# A nanobody against a bacterial phosphatase: recognition at a mixed polar and greasy site

The target is a bacterial phosphatase, an enzyme that removes phosphate groups; the chain shown may be one domain of it.

Target sequence: MTDATNKLSEIYNFEQMTDWLGTSGQPEREQFEAIADAGYQAVINLALPTSDNAIADEASIVTCLGMGYHHIPVKFEEPTVDDLRTFLGVMRALDGKKVWVHCVVNARVSAFVFQYLRYEKGVDDDSARSTLLTQWEPKMDDTWRNFLRIPKEAVQ

The site combines helices and loops. Helical L132 and W136 offer greasy and aromatic surface, with K139 adding positive charge nearby. The loops contribute Y12, N53, F76 and V105, along with the acidic E28.

The binder is a nanobody, a single antibody domain that reaches its target mainly through three loops, CDR1 to CDR3. Both chains are numbered sequentially from their first residue.

Starting binder sequence: QVQLVESGGRLVQTGGSLRLSCAASGDTIFILTMGWFRQAPGKEREFVAAIRLISGTTYYADSVAGRFTISRDNAKNTVALQMNSLKPEDTAIYYCAAASKVDGSPPEIYWGQGTQVTVSS

A model of the two together, with the target as the first chain:
């Protein structure tokens, strides 16, 4: 437990959001073993398969370690209501499980997790913000500001 | 804006060792590669070493390969350059550099102020 948790902090831009929800940028191939050892049951990847840091066989790595794998590719320049609706649906299906969510640098994840924690778990706005999102939000372009403003009614 | 602050530059004897450090702060979310360049008086700035922050993959100029080692500490947003078997030819201002890449945006490169390394005979 402690050794596996220490290894998780080495994953790029790691942030633990709840006891059951870990977030990060792109893990290295070898780091998925640490995620599995920490008791995670599913991995959700929001990065594009064409990203520079994409691991072509990530799904095989994750599933061979006994975790579920869900790939929801989100274009950084064009996150959509459909992307968010899909993410929320997958998180609902995984309710009660320990879930890891990653992209390239944890930016997309920070925004998607913000919407999830508010709309599905009733977390207040400030508590739903990761450290990364708090630092990024004042500098966001309009695309991501509008994404954060997608109302709950649009994704229910 | 990304700020890069180098430290560790000083005078050392030929054959000696020195460790440079670079700390990144500010808008670091999208920084994916960091590295070192150097510039000797009257010469153009030249590549020394780089490391990809996500994978840990390293790259070295031929002139320093086997003598210099770049490493990263992602938890502290730092990179380090361990310089062994120093030669007078290594005398230069060493600049930390960081490159950002956001999908759909042009890459940006940030530079530190430099730290002086002087290797005496």
């Amino acid at each position: 437990m402690t050794d596996a948790t220490n290894k998780l902090s080495e994953i790029y831009n790691f942030e633990q959001m709840t006891d059951w929800l870990g977030t990060s940028g792109q893990p290295e191939r070898e780091q998925f073993e640490a995620i599995a050892d920490a008791g995670y049951q599913a991995v959700i990847n929001l990065a594009l398969p064409t990203s520079d840091n994409a691991i072509a066989d990530e799904a095989s790595i994750v599933t061979c370690l006994g975790m579920g794998y869900h790939h929801i590719p989100v274009k950084f320049e064009e996150p959509t209501v459909d992307d968010l609706r899909t993410f929320l649906g997958v998180m609902r299906a995984l309710d009660g499980k320990k879930v890891w969510v990653h992209c390239v640098v944890n930016a997309r994840v920070s925004a998607f997790v913000f919407q999830y924690l508010r709309y599905e778990k009733g977390v207040d706005d400030d508590s739903a913000r990761s450290t990364l999102l708090t630092q990024w939000e004042p500098k966001m372009d309009d695309t991501w500001r509008n994404f954060l403003r997608i109302p709950k009614e649009a994704v229910q | 804006q990304v700020q890069l602050v180098e430290s560790g530059g000083r005078l050392v004897q030929t054959g000696g060792s020195l460790r440079l450090s670079c700390a990144a702060s500010g808008d670091t979310i999208f920084i994916l590669t960091m590295g070192w360049f150097r510039q000797a008086p009257g010469k153009e700035r030249e590549f020394v070493a780089a490391i990809r922050l996500i994978s840990g993959t390293t790259y070295y100029a031929d002139s320093v390969a086997g003598r210099f080692t770049i490493s990263r500490d992602n938890a502290k947003n730092t990179v380090a350059l361990q310089m062994n078997s120093l030669k007078p030819e290594d005398t230069a201002i060493y600049y930390c550099a960081a490159a950002s890449k956001v999908d759909g945006s042009p890459p940006e490169i940030y530079w530190g102020q430099g730290t002086q390394v002087t290797v005496s005979s």

In the starting model, binder I29 and F30 (CDR1) cover V105 and W136 of the target, L53 and I54 (CDR2) rest on Y12, and binder R72, in the framework, forms a salt bridge with E28. Every structure here is modelled, and every effect on binding is a computed interface score rather than a laboratory result. Each mutant is compared with the parent sequence, the best-ranked design at that point.

## 1. G to F at position 104, P to R at position 107

The G104F and P107R changes, both in CDR3, are predicted to do nothing noticeable, and the parent sequence stays as it is. Neither original residue has a steady contact with the target, and neither replacement gains one. A large aromatic ring and a positive charge probably matter little where they meet no partner.

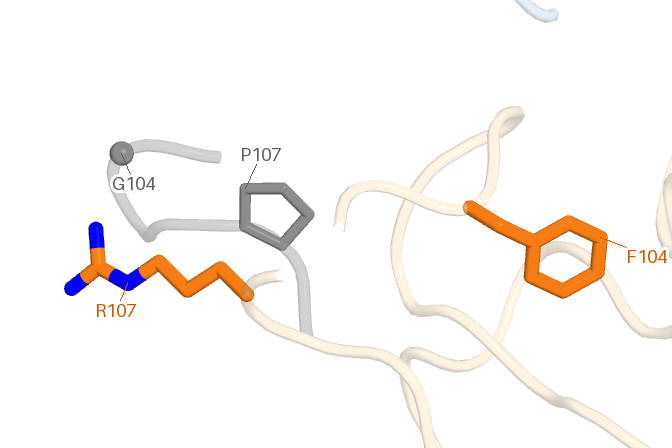
G104F and P107R, with the old side chains in gray and the new ones in orange; no target residue, which would be blue, is close enough to be drawn. These views use one predicted model apiece and draw its polar contacts as dashes; some don't hold up in repeat predictions, and the text doesn't count them.

## 2. L to D at position 53, I to V at position 54

On this prediction, L53D and I54V together would make binding far weaker, so the parent sequence is kept. In the parent, L53 packs against the target's Y12, and I54 nestles among Y12, Q26, N53 and V104. The mutant yields no pose reliable enough to read. A charged aspartate in place of a greasy leucine beside Y12 is a plausible cause, though the pair leaves the milder I54V mutation untested by itself.

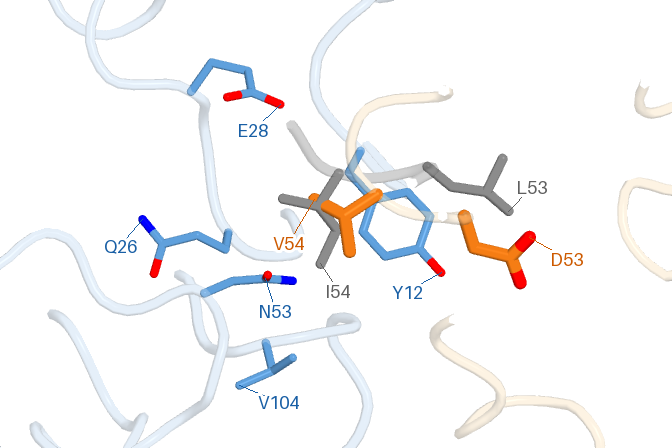
L53D and I54V in CDR2, with target residues Y12, Q26, E28, N53 and V104.

## 3. I to G at position 29, L to V at position 32

With I29G and L32V, the binder likely ranks above the parent sequence, and both mutations carry forward. I29 had packed on V105, L132 and W136 of the target; G29 has no side chain to do so, but its backbone now hydrogen-bonds to N13 and Q135. V32 only grazes Y12, where L32 packed on it. Nearby, binder F30 gives up F76 and V105 but gains L132. The smaller glycine may let the loop sit closer, though the two mutations are not separated.

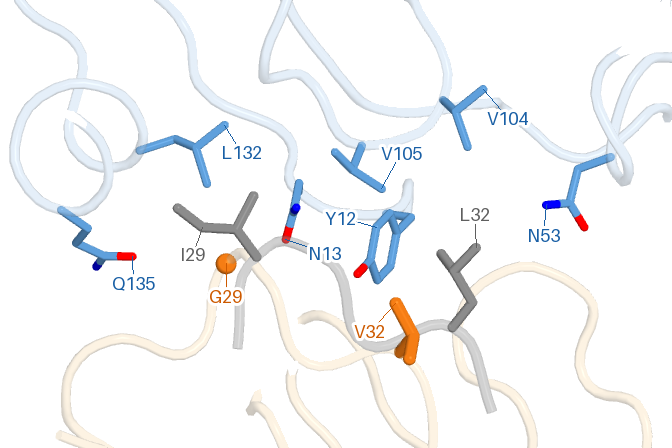
I29G and L32V in CDR1, with target residues Y12, N13, N53, V104, V105, L132 and Q135.

## 4. G to I at position 29, I to V at position 31

The G29I and I31V changes are predicted to hurt, and the parent sequence keeps G29 and I31. The isoleucine regains packing on the target's L132 and W136, but the backbone hydrogen bonds from position 29 to N13 and Q135 disappear, as does the one from position 31 to Y12. The whole pose shifts, and L53 of the binder leaves Y12. The recovered greasy contact apparently does not repay these losses; which mutation costs more is unclear.

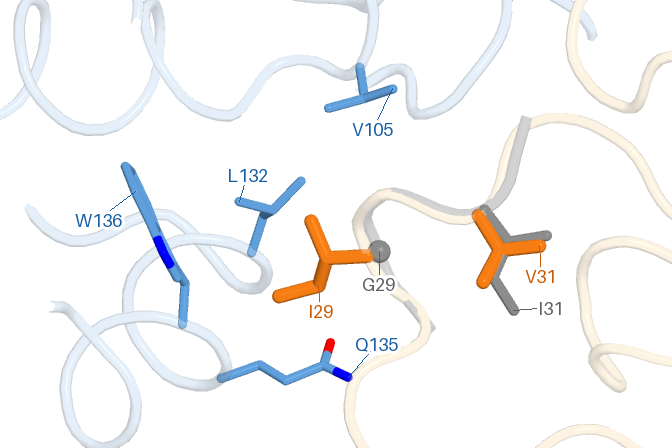
G29I and I31V, the old binder laid onto the new pose, with target residues V105, L132, Q135 and W136.

## 5. R to N at position 52, G to R at position 56

On this prediction, R52N and G56R would make binding weaker, and neither is kept. Position 52 has no steady target contact before or after. At position 56, a glycine that touched nothing becomes an arginine in a salt bridge with the target's E28, a sensible pairing of opposite charges. Elsewhere, G29 loses its backbone hydrogen bond to Q135, and the binder's A75 loses its packing on S9. Those losses may outweigh the new salt bridge.

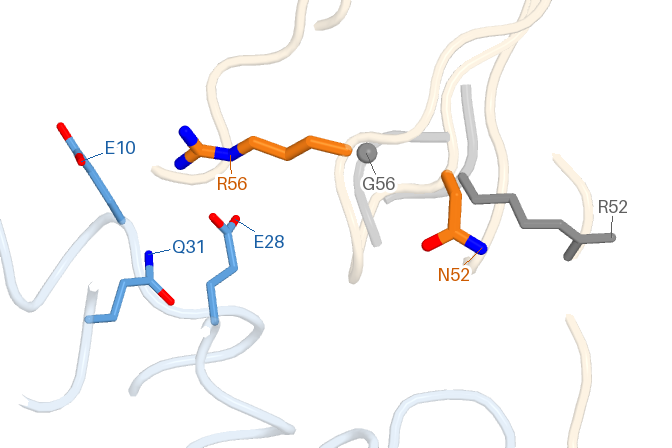
R52N and G56R in CDR2, with target residues E10, E28 and Q31.

## 6. G to I at position 26, G to S at position 29

With G26I and G29S, the binder likely ranks far below the parent sequence, which is retained. Position 26 grazes Q135 of the target with either residue. Position 29 changes more: G29's backbone hydrogen bonds to N13 and Q135 give way to a light touch on Q135 by S29. Lost hydrogen bonds may contribute, but the contacts alone do not account for so large a drop, especially as F30 and V102 of the binder gain packing on V105 and F76.

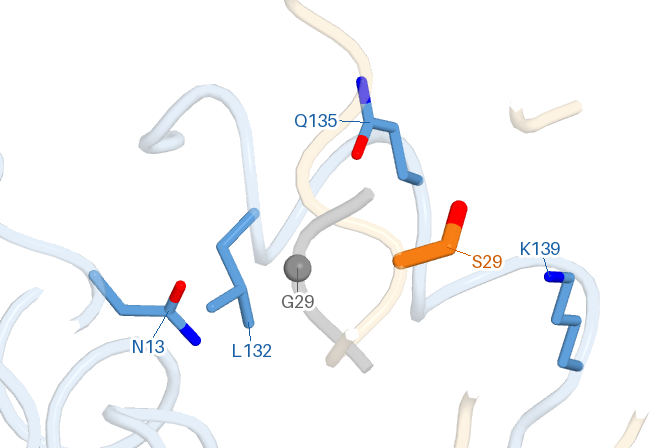
G29S in CDR1, with target residues N13, L132, Q135 and K139.

## 7. G to I at position 26, F to Y at position 30

The G26I and F30Y changes are predicted to hurt badly, and the parent sequence is unchanged. In it, F30 packs on A107, L132 and W136 of the target, while G26 only brushes Q135. The mutant has no dependable pose, so its contacts cannot be compared. Tyrosine keeps the ring but adds a polar hydroxyl, which may suit this greasy pocket poorly; the bulkier residue at 26 could equally be to blame.

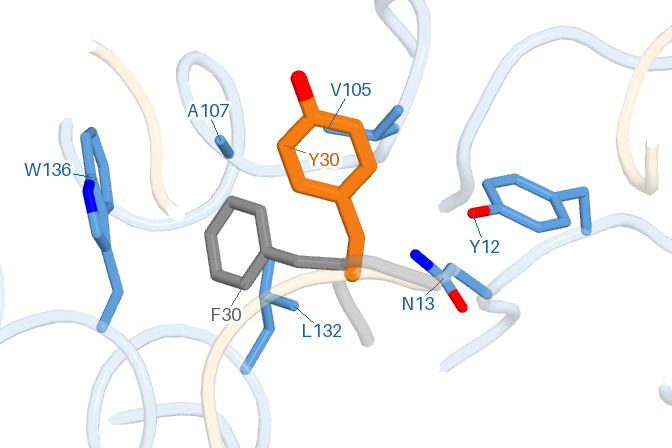
F30Y in CDR1, the variant laid onto the earlier design's pose, with target residues Y12, N13, V105, A107, L132 and W136.

## 8. V to L at position 32, R to N at position 52

On this prediction, V32L and R52N would make binding stronger, and both enter the parent sequence, which keeps G29. The larger leucine reaches lightly to V105 as well as Y12 of the target, where valine touched only Y12. Position 52 still makes no steady contact. A little more greasy surface at position 32 may help, but the gain belongs to the pair.

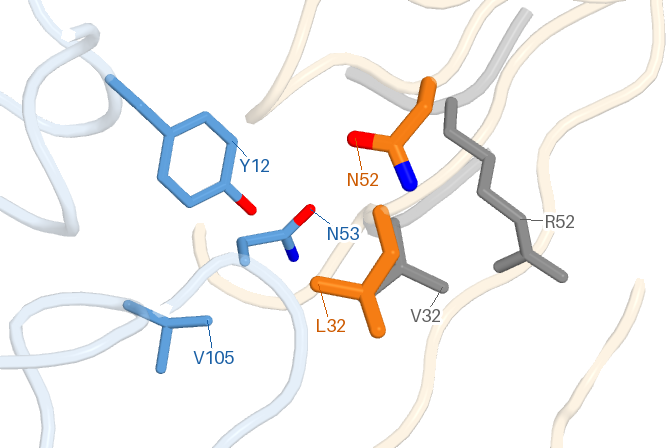
V32L and R52N, with target residues Y12, N53 and V105.

## 9. S to N at position 55, D to F at position 103

With S55N and D103F, the binder likely ranks above the parent sequence, and both mutations are carried forward. D103 packs on the target's F76; F103 covers both F76 and E77, and its neighbor V102 now packs on K139. Position 55 grazes E28 and N53 with either residue. An aromatic ring against F76 is a natural match and may drive the gain, although S55N is not tested apart from it.

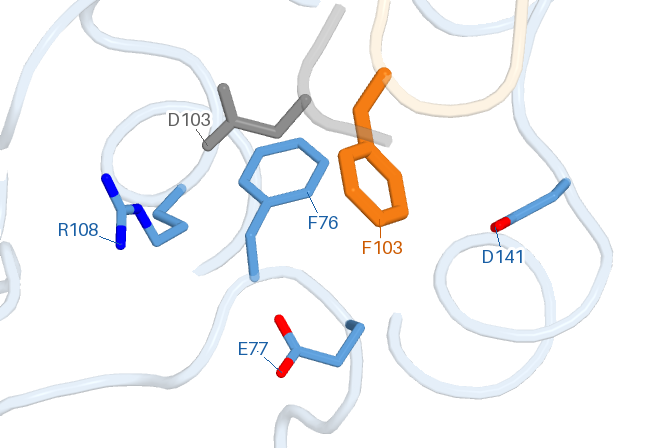
D103F in CDR3, with target residues F76, E77, R108 and D141.

## 10. N to K at position 55, V to I at position 102

The N55K and V102I changes are predicted to do nothing noticeable, so the parent sequence keeps N55 and V102. The lysine side chain hydrogen-bonds to the backbone of the target's D52 and packs on N53, where asparagine only skimmed E28 and N53. I102 packs on K139 just as V102 does, a like-for-like greasy swap. Why the added lysine contacts bring no predicted gain is not evident from the model.

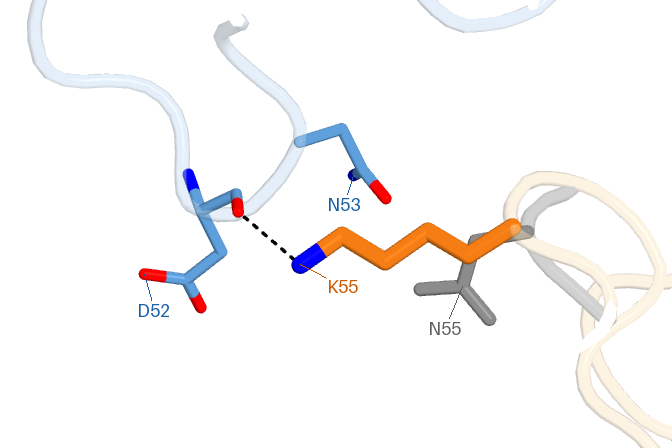
N55K in CDR2, with target residues D52 and N53.

## 11. F to Y at position 30, F to V at position 103

On this prediction, F30Y and F103V would make binding much weaker, and the parent sequence stands. There, F30 packs on L132 and W136 of the target, and F103 on F76 and E77. No trustworthy pose emerges for the mutant. One mutation adds a polar group and the other removes an aromatic ring, so either could disturb its greasy contacts; the result does not divide the blame.

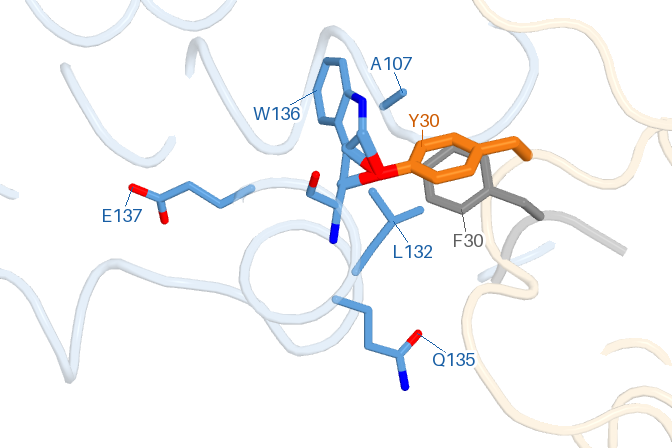
F30Y in CDR1, with target residues A107, L132, Q135, W136 and E137.

## 12. D to K at position 27, L to F at position 32

With D27K and L32F, the binder likely ranks far below the parent sequence, which is kept. Position 27 packs on the target's Q135 with either residue. F32 still skims Y12 but loses the light touch on V105. The contacts change too little to explain the size of the drop. One possibility is that the new lysine, close to the target's K139, suffers from like charges.

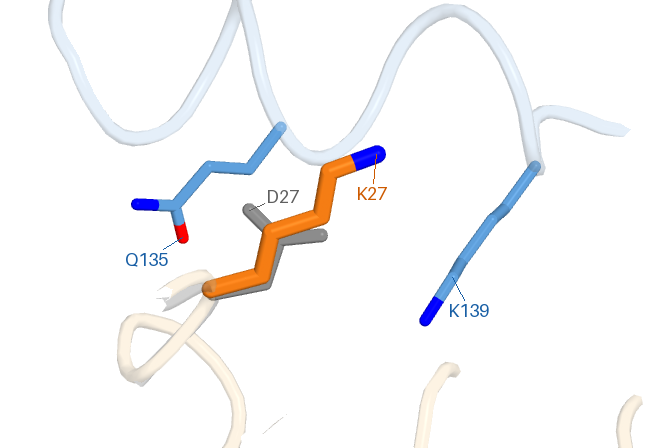
D27K in CDR1, with target residues Q135 and K139.

## 13. L to F at position 53, I to L at position 54

The L53F and I54L changes are predicted to hurt badly, and neither is adopted. In the parent sequence, L53 packs on Y12 of the target and I54 on Y12 and N53. The mutant gives no pose firm enough to interpret. Both replacements are still greasy, so polarity is not the issue; the different size and shape of the side chains may be, at one position or both.

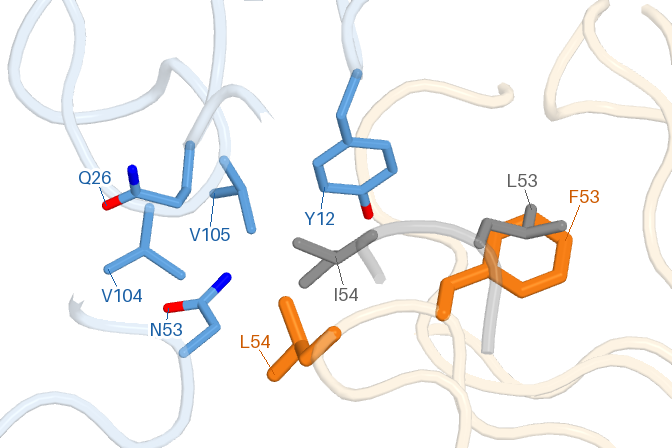
L53F and I54L in CDR2, with target residues Y12, Q26, N53, V104 and V105.

## 14. F to H at position 30, V to R at position 102

On this prediction, F30H and V102R would make binding much weaker, leaving the parent sequence in place. F30 packs on L132 and W136 of the target, and V102 on K139. The model finds no convincing pose for the mutant. Histidine is more polar than phenylalanine, and arginine would bring positive charge toward a lysine, so both mutations are reasonable suspects.

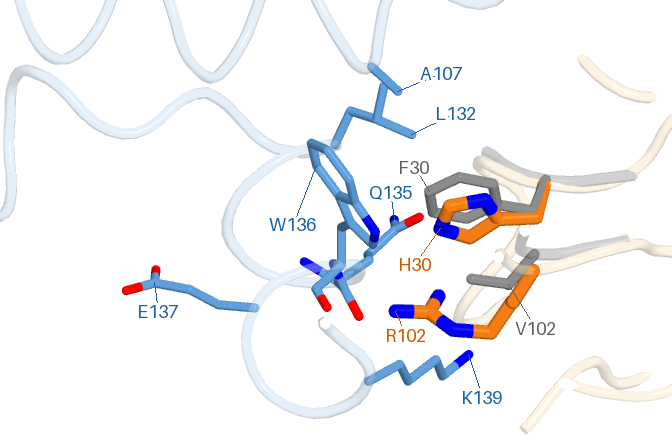
F30H and V102R, the variant laid onto the earlier design's pose, with target residues A107, L132, Q135, W136, E137 and K139.

## 15. N to D at position 55, F to V at position 103

With N55D and F103V, the binder likely ranks far below the parent sequence, which is unchanged. N55 grazes the target's E28 and N53, while F103 packs on F76 and E77. The mutant's pose is too uncertain to show what replaces these contacts. Aspartate would put negative charge near E28, and valine gives up the ring that faces F76; the two effects cannot be told apart.

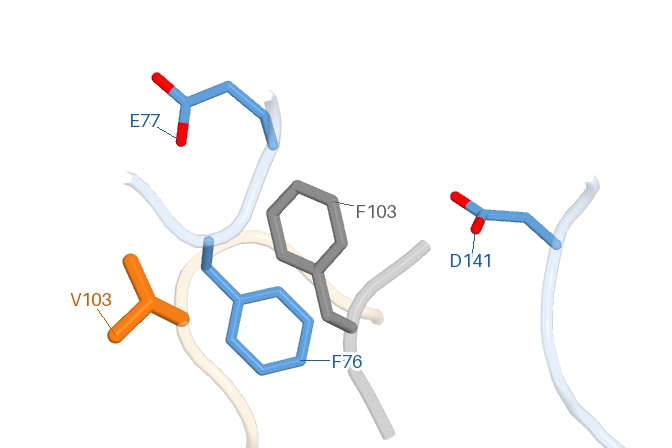
F103V in CDR3, the variant laid onto the earlier design's pose, with target residues F76, E77 and D141.

## 16. D to T at position 27, T to S at position 28

The D27T and T28S changes are predicted to hurt badly, and the parent sequence keeps D27 and T28. D27 packs on Q135 of the target, and T28 touches it lightly. The mutant has no pose worth interpreting. Losing the aspartate's negative charge near K139 may matter, but these modest contacts do not explain so large a fall.

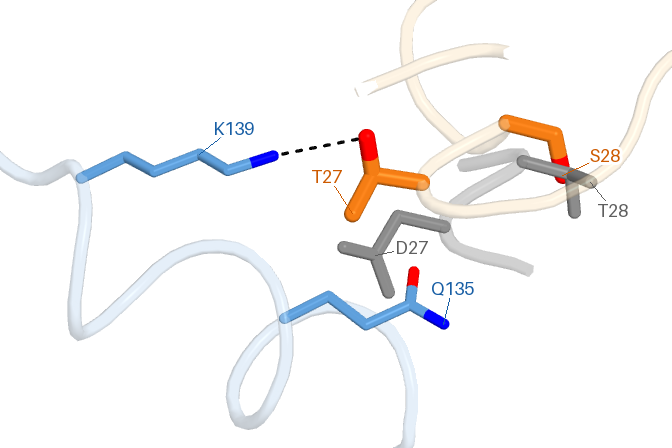
D27T and T28S in CDR1, with target residues Q135 and K139.

## 17. F to R at position 30, I to P at position 31

On this prediction, F30R and I31P would make binding much weaker, and the parent sequence is retained. F30 packs on L132 and W136 of the target, and I31 forms a backbone hydrogen bond to Y12. No reliable pose is found for the mutant. Arginine puts charge where a greasy ring sat, and proline restricts the backbone, so either could plausibly disrupt the loop.

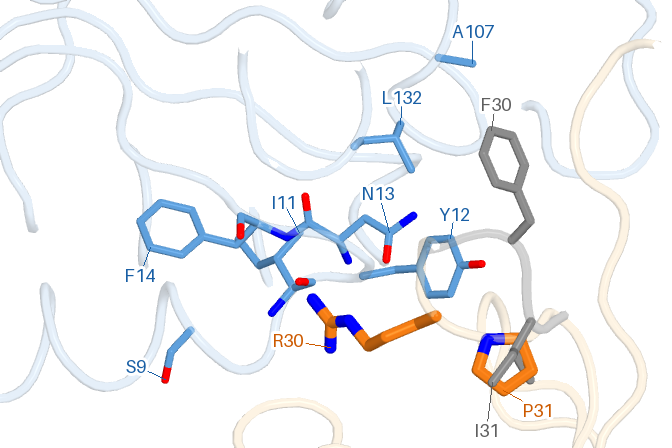
F30R and I31P, the variant laid onto the earlier design's pose, with target residues S9, I11, Y12, N13, F14, A107 and L132.

## The best design and what this target wants

The best-ranked design is the parent sequence after mutant 9. It differs from the start by I29G, R52N, S55N and D103F, and is predicted to bind far better.

Final binder sequence: QVQLVESGGRLVQTGGSLRLSCAASGDTGFILTMGWFRQAPGKEREFVAAINLINGTTYYADSVAGRFTISRDNAKNTVALQMNSLKPEDTAIYYCAAASKVFGSPPEIYWGQGTQVTVSS

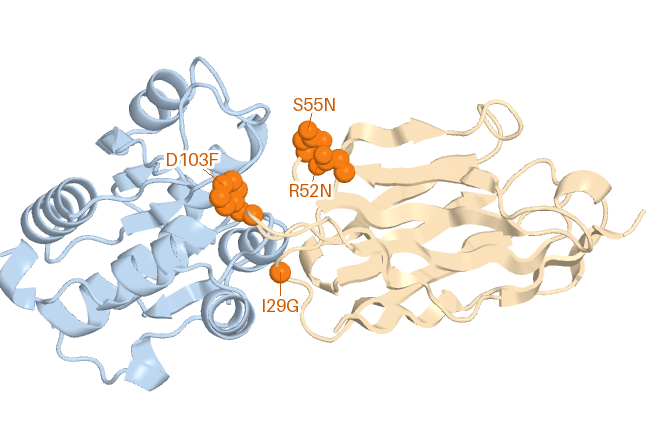
The whole final complex, with the target in pale blue, the binder in pale orange, and the side chains that differ from the start as orange spheres.

The predictions favor a binder that meets the greasy surface of L132 and W136 with phenylalanine at position 30. Tyrosine, histidine and arginine there all coincide with large predicted losses, though always beside a second mutation. Next to it, glycine at 29 looks preferable to isoleucine or serine, perhaps because its backbone can bond to N13 and Q135. Isoleucine at 31 and aspartate at 27 also look worth keeping, with the same caution about paired mutations.

In CDR2, leucine at 53 and isoleucine at 54 appear to suit Y12 and N53 closely: the pair tolerates neither a charge nor a reshaping with other greasy residues. Position 55 is more permissive, accepting asparagine or lysine, while aspartate near E28 is a doubtful choice.

In CDR3, an aromatic side chain at 103 seems suited to F76, and a small greasy residue, valine or isoleucine, serves at 102 beside K139. The framework contributes too: R72 pairs with E28, the side chain of N74 hydrogen-bonds to the backbone of E10, and A75 packs on S9, though none of these three was varied.

The main things to avoid are polar or charged replacements in the greasy contacts, and positive charge close to K139. A new contact is also no guarantee of a gain: arginine at 56 reaches E28, yet the mutant carrying it is predicted to bind less well.